Antibody variants against a putative zinc ribbon protein

A glycine ends the target chain, just past a helix, and both antibody chains meet it in the starting model. The target is a bacterial putative zinc ribbon domain-containing protein, and the binder is an antibody Fv. All structures and binding effects here are computed, with no experimental measurement behind them.

Target sequence: MHNNTCLACGMPLNDKSDFGMKNEQGSFCKHCITPDQKVKSCEEIFNGGVQFFMTAIPGTEKNFAERIVRKNMNNLPYWKKNKSLCLKGAIATDKEFQEILSKLG

Starting design: VH: EVQLVQSGAEVKKPGESLKISCKGSGYIFEESHIGWVRQMPGKGLEWMGIILIRLDYIRYSPSFQGQVTISADKSITTAYLQWSSLKASDTAMYYCARKGGVNGPSVLHWGQGTLVTVSS VL: DIVMTQTPLSSPVTLGQPASISCRSSQSVGNPYVKTKLYWLQQRPGQPPRLLIYEVSNRYSGVPDRFSGSGAGTDFTLKISRVEAEDVGVYYCMQSYGSLWTFGGGTKVEIK

Computed backbone of the complex, before any changes:
Amino acid sequence: MHNNTCLACGMPLNDKSDFGMKNEQGSFCKHCITPDQKVKSCEEIFNGGVQFFMTAIPGTEKNFAERIVRKNMNNLPYWKKNKSLCLKGAIATDKEFQEILSKLG
Amino acid sequence: EVQLVQSGAEVKKPGESLKISCKGSGYIFEESHIGWVRQMPGKGLEWMGIILIRLDYIRYSPSFQGQVTISADKSITTAYLQWSSLKASDTAMYYCARKGGVNGPSVLHWGQGTLVTVSS
Amino acid sequence: DIVMTQTPLSSPVTLGQPASISCRSSQSVGNPYVKTKLYWLQQRPGQPPRLLIYEVSNRYSGVPDRFSGSGAGTDFTLKISRVEAEDVGVYYCMQSYGSLWTFGGGTKVEIK
Repeated sequence: MHNNTCLACGMPLNDKSDFGMKNEQGSFCKHCITPDQKVKSCEEIFNGGVQFFMTAIPGTEKNFAERIVRKNMNNLPYWKKNKSLCLKGAIATDKEFQEILSKLG
Repeated sequence: EVQLVQSGAEVKKPGESLKISCKGSGYIFEESHIGWVRQMPGKGLEWMGIILIRLDYIRYSPSFQGQVTISADKSITTAYLQWSSLKASDTAMYYCARKGGVNGPSVLHWGQGTLVTVSS
Repeated sequence: DIVMTQTPLSSPVTLGQPASISCRSSQSVGNPYVKTKLYWLQQRPGQPPRLLIYEVSNRYSGVPDRFSGSGAGTDFTLKISRVEAEDVGVYYCMQSYGSLWTFGGGTKVEIK
């Protein structure tokens, strides 16, 4: 099965410019890969996601953004296999997740 | 069939208030995002703000923050754009546009426009 | 805030020839959560805008297949493979990321 989404953050990989790395598990976007072609830490990807929501939707509280990002990352295969303490904590409800997605676009 | 019908043209004097409307049909109003767009004579499109109906969540363009008020009335499937005190520089065509809901293609539908003329 | 830079400003085209319109955003409009909300609109003189392309490359219902959209990241393109007389008008790209809408400055397509 050929999925063109980033295993670490879920970003669609629509063309060459989105692509950062591929291994036997799947593909990763440029934003989730270090310059030496390793997957960024859970903390780096998590904090990037939190900042993304707070910037894209002004007024979003940090705690809320954290719960949204935890919900997303905990559901990705990569993080299910690569357990990390950075994703422990409260997660957003399905309703909360749908509301923030509505605000994104 | 999705339709957005805007209120008719307005001729106003500086300092007067105005509220124009955008009535929708052919879709579930609560699942809509309604944006307002200004087009000054001979110019391009300028986004003014948006209301996400279900959430009653409103965002304004920085250029229009504090200049206009966006609102909606779910009971009559109508969105509004309102000025408390018009200026001559508000003379323009105003469009509403509906962006489709969360659970489908995010398409746009446009109202016919409301021409607002503000002159002494 | 995202700025959409559209080129060219004017595109005089011989009837039956192709036209290509570029739209560049100041930052990536792709994200891991929702499809890229990049639109192409057509506005004929005296008319409201009309949707041509949504989500980068999808033609809206009733739009002829001579219109195509493409792109990713910051670079997006609308192509008209064979310009017809009814294609005269101003074309806008638009993005709606984060419930902020941004329009390109517009490209006037005209028959020379």

H: and L: mark the binder's heavy and light chains, each numbered sequentially, while target residues carry no prefix. Each design is built on and compared with the reference, the best design so far.

In design 1, L:Y33->L lowers predicted affinity. The CDR-L1 tyrosine lies among F52, F53, N72, L101 and L104. Leucine reaches F97 but gives up F52 and N72, and neighbouring L:V34 loses L104. The smaller side chain probably fills this largely hydrophobic pocket less well.

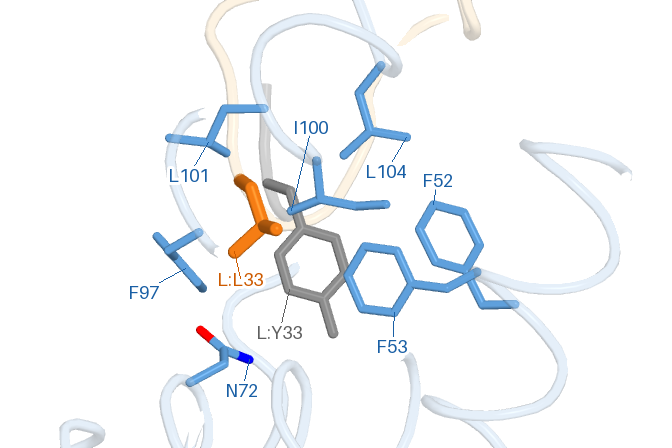
L:Y33->L, with the old side chain gray, the new one orange, and target residues including F52, F53 and L104 blue. These views use one predicted model apiece and draw its polar contacts as dashes; the text follows the consensus of the predictions, so the two can differ.

Design 2, L:Y33->R, is predicted to bind far worse than the reference. The model gives no reliable placement to compare with the tyrosine's pocket contacts. A likely cause is the cost of burying a charge among phenylalanines and leucines.

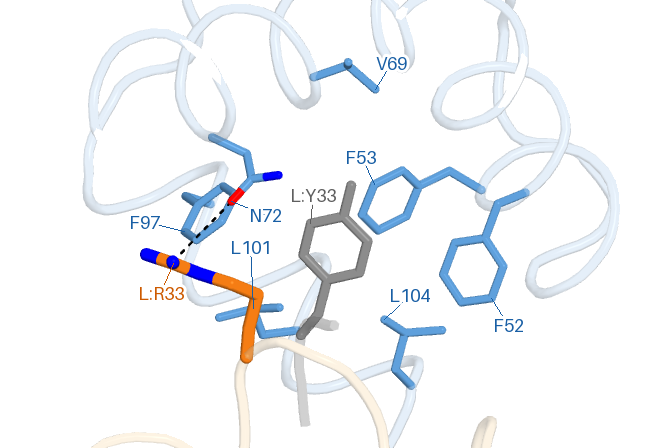
L:Y33->R with target F52, F53, N72, L101 and L104.

With L:P32->Q, L:Y97->W and L:S99->G in place, design 3 is expected to underperform the reference. In CDR-L1, proline rests against G10 and M11, whereas glutamine touches M11 and target H31 and forms a backbone hydrogen bond with M11. In CDR-L3, tryptophan retains F52 and A56, while glycine keeps the backbone bond to K103 but loses the one from serine's side chain. H:H33 also loses its bond to S102. No single mutation can be blamed.

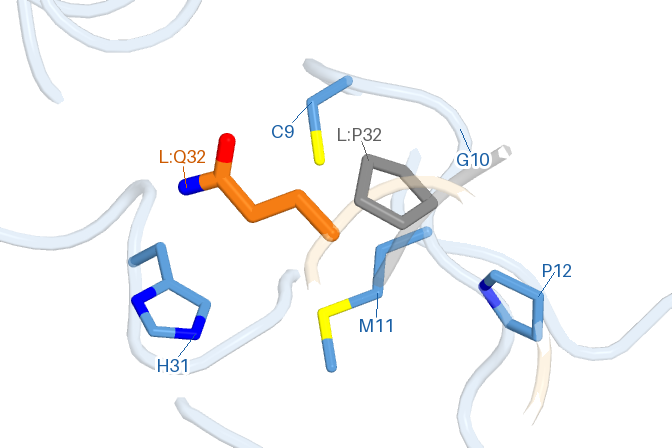
L:P32->Q with target C9, G10, M11, P12 and H31.

Design 4 tests H:L52->R, which badly hurts computed binding. The CDR-H2 leucine leans on K103, and the arginine variant cannot be placed with confidence. Repulsion from that lysine is a plausible reason.

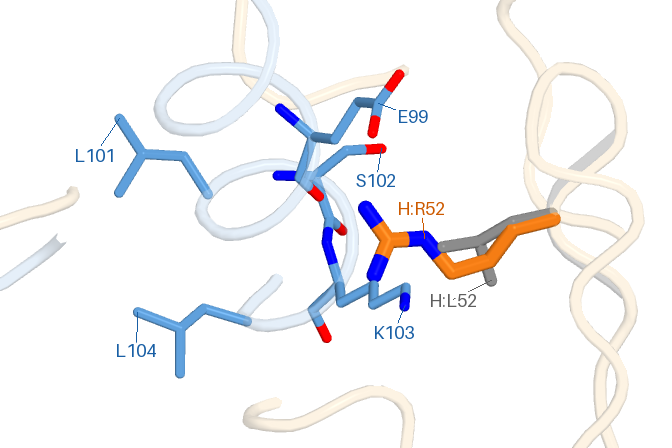
H:L52->R laid onto the reference pose, with target E99, S102 and K103.

In design 5, H:L52->Y, H:Y57->V and H:R59->K sharply decrease predicted affinity. In the reference CDR-H2, H:L52 and H:Y57 contact K103, and H:R59 contacts P58. The variant's pose is uncertain, so contacts cannot show which mutation matters.

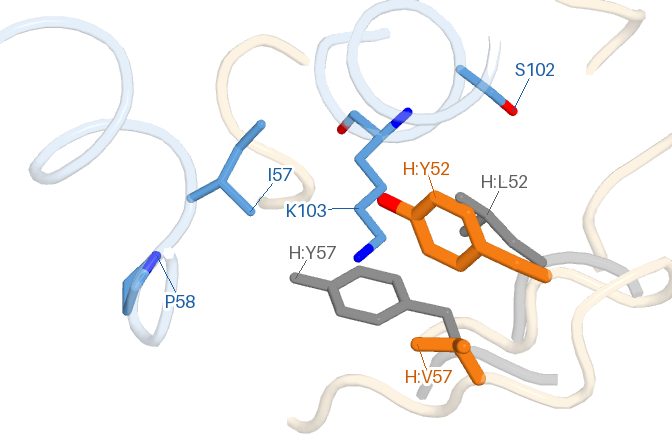
H:L52->Y and H:Y57->V laid onto the reference pose, with target I57, P58, S102 and K103.

Design 6, with H:L55->I, H:Y57->W and H:S106->I, is modelled to bind about as well as the reference. H:I55 still touches E99 and K103, and H:W57 still touches K103, suggesting that similar side chains can do the same work. Position H:106, in CDR-H3, has no stable target contact before or after. The H:H33 bond to S102 disappears without evident net cost.

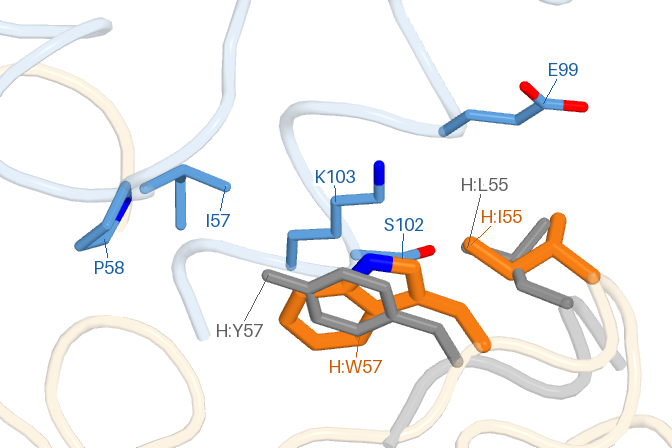
H:L55->I and H:Y57->W with target P58, E99 and K103.

Carrying H:K99->G, H:V102->P and L:G98->V, design 7 roughly matches the reference in predicted binding. CDR-H3 loses the lysine's bond to the G105 backbone and the valine's contact with S102. L:V98 keeps its backbone bond to L104 and adds packing against A56 and L104. Elsewhere, H:L52 gains S102, L:G73 bonds to D15, L:S99 trades its main-chain bond with K103 for a bond to G105, and H:H33 releases S102. Gains and losses may cancel.

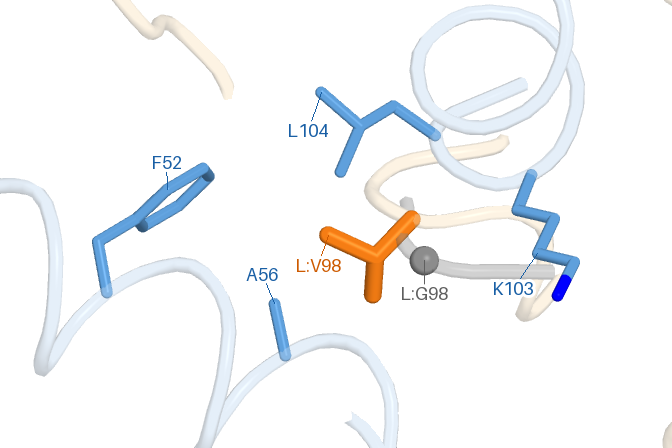
L:G98->V with target F52, A56, K103 and L104.

Design 8 combines H:R59->L, L:P32->L and L:Y33->R, which greatly harm computed binding. The original residues cover P58, the G10 and M11 loop, and the hydrophobic pocket, but no dependable pose emerges for their replacements. Judging from design 2, L:R33 could be enough to explain the loss.

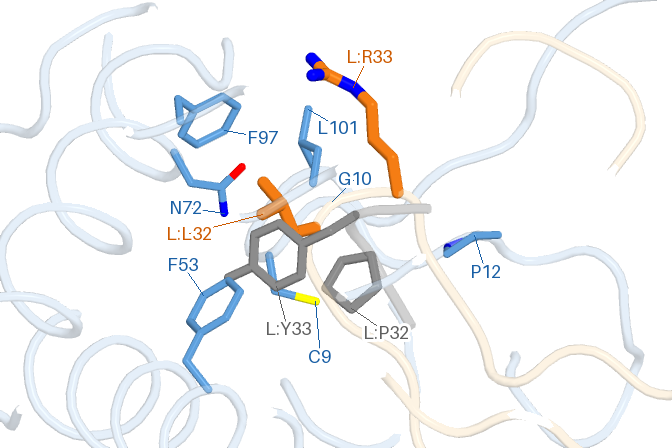
L:Y33->R and L:P32->L with target G10, P12, F53 and L101.

In design 9, L:Y97->L increases predicted affinity. Tyrosine lies against F52 and A56, while leucine keeps F52 and exchanges A56 for L104. A compact aliphatic side chain may fit this nonpolar surface better than a ring. This design becomes the reference.

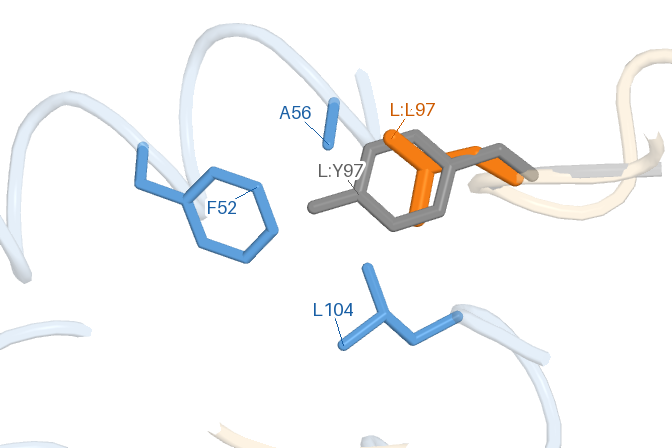
L:Y97->L with target F52, A56 and L104.

Against that reference, design 10, L:G30->V, is predicted to bind better. The CDR-L1 glycine only grazes M11, whereas valine settles against P12. Added nonpolar contact with this target loop is the likely benefit, and the mutation is carried forward.

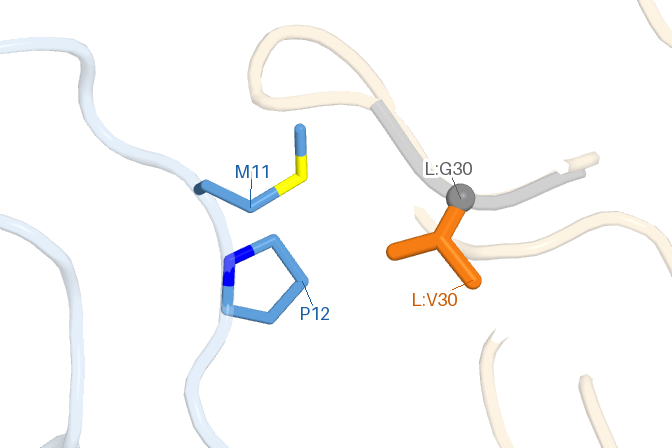
L:G30->V with target M11 and P12.

With L:Y60->A in place, design 11 is about level with the reference in modelled binding. Neither residue at this CDR-L2 position makes lasting contact with the target, which probably explains the indifference. The tyrosine stays.

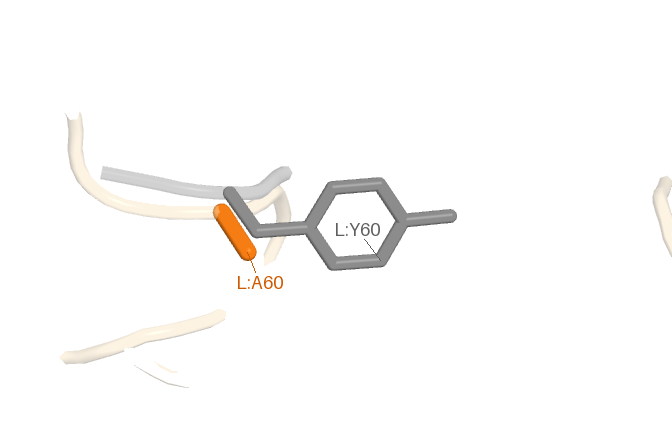
L:Y60->A, with no target residue near enough to draw.

Design 12 tests L:P32->G, which hurts predicted binding. Proline sits against G10 and M11, but glycine merely brushes the stretch from C9 to P12. Removing the ring probably costs both packing surface and rigidity in CDR-L1.

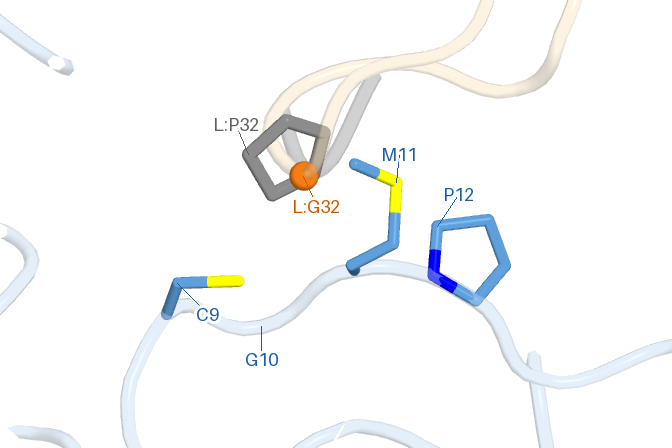
L:P32->G with target C9, G10, M11 and P12.

In design 13, H:H33->K, H:V102->P and L:V56->I leave predicted affinity about unchanged. The CDR-H1 histidine touches and hydrogen-bonds to S102. Lysine also touches it, and bonds to the backbones of S102 and G105. Proline gives up the H:V102 contacts with L101 and S102, while L:V34 gains G105, so the changes may offset each other. Position L:56, in CDR-L2, has no stable contact either way. None of these mutations is kept.

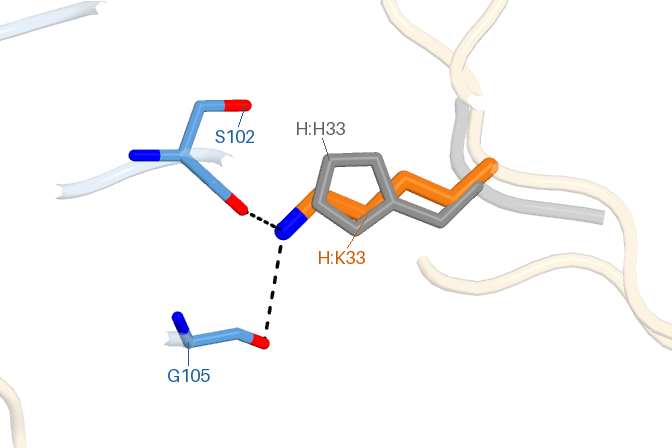
H:H33->K with target S102 and G105.

Design 14, with H:H33->A, H:R54->K and L:V29->L, is expected to bind better than the reference. Alanine drops the histidine's contacts with S102, and the other two positions, in CDR-H2 and CDR-L1, do not steadily engage the target before or after. Elsewhere, H:L52 gains S102, H:N103 bonds to Q98 and L:Y33 reaches F97, while L:L97 loses F52. The benefit seems indirect, perhaps a resettling of the loops, and cannot be assigned to one mutation. All three enter the reference.

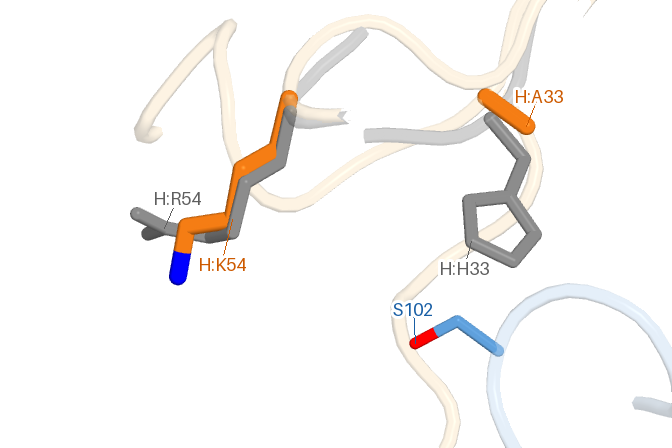
H:H33->A and H:R54->K with target S102.

With L:K37->F, design 15 approximately matches the reference in computed binding. Both side chains touch G105 from CDR-L1, so the positive charge appears dispensable. H:V102 gains S102 and L:S96 bonds to the G105 backbone, while L:A72 loses D15 and L:L97 loses L104. The lysine stays.

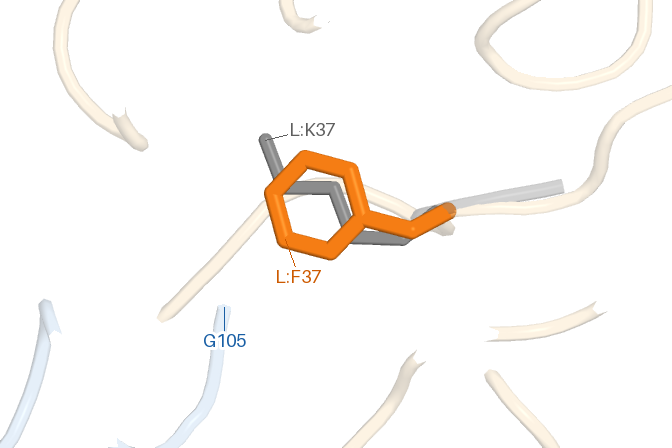
L:K37->F with target G105.

The best overall is design 14, predicted to bind far better than the start, with a confidently modelled interface. It carries H:H33->A, H:R54->K, L:V29->L, L:G30->V and L:Y97->L.

Final design: VH: EVQLVQSGAEVKKPGESLKISCKGSGYIFEESAIGWVRQMPGKGLEWMGIILIKLDYIRYSPSFQGQVTISADKSITTAYLQWSSLKASDTAMYYCARKGGVNGPSVLHWGQGTLVTVSS VL: DIVMTQTPLSSPVTLGQPASISCRSSQSLVNPYVKTKLYWLQQRPGQPPRLLIYEVSNRYSGVPDRFSGSGAGTDFTLKISRVEAEDVGVYYCMQSLGSLWTFGGGTKVEIK

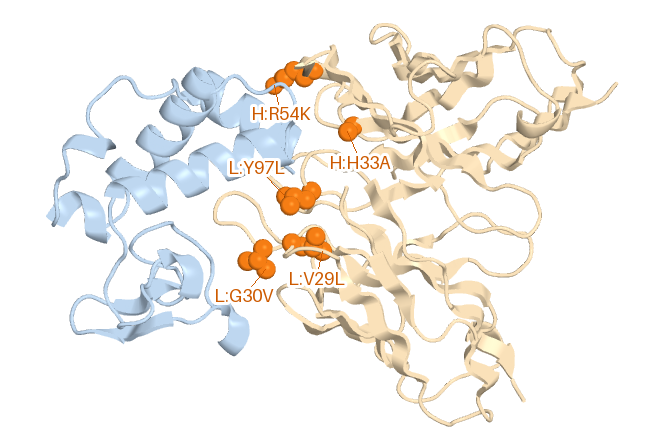
The final complex, with the target pale blue, the binder pale orange, and side chains that differ from the start as orange spheres.

The predictions favor a largely nonpolar light-chain grip on this target. Tyrosine at L:33 fills the pocket formed by F52, F53, N72, F97, L101 and L104. Valine at L:30 and proline at L:32 cover the loop from C9 to P12, and leucine is preferred to tyrosine at L:97. Hydrogen bonds from L:G98, L:S99 and H:K99 hold the target backbone from K103 to G105. Around K103, the favored arrangement has leucine at H:52, an aliphatic residue at H:55 and an aromatic one at H:57. Alanine at H:33 is favored together with H:K54 and L:L29, but is untested alone. The predictions argue most strongly against arginine at L:33 or H:52 and the combined H:Y52, H:V57 and H:K59 replacement, and they also disfavor shrinking L:33 to leucine or L:32 to glycine.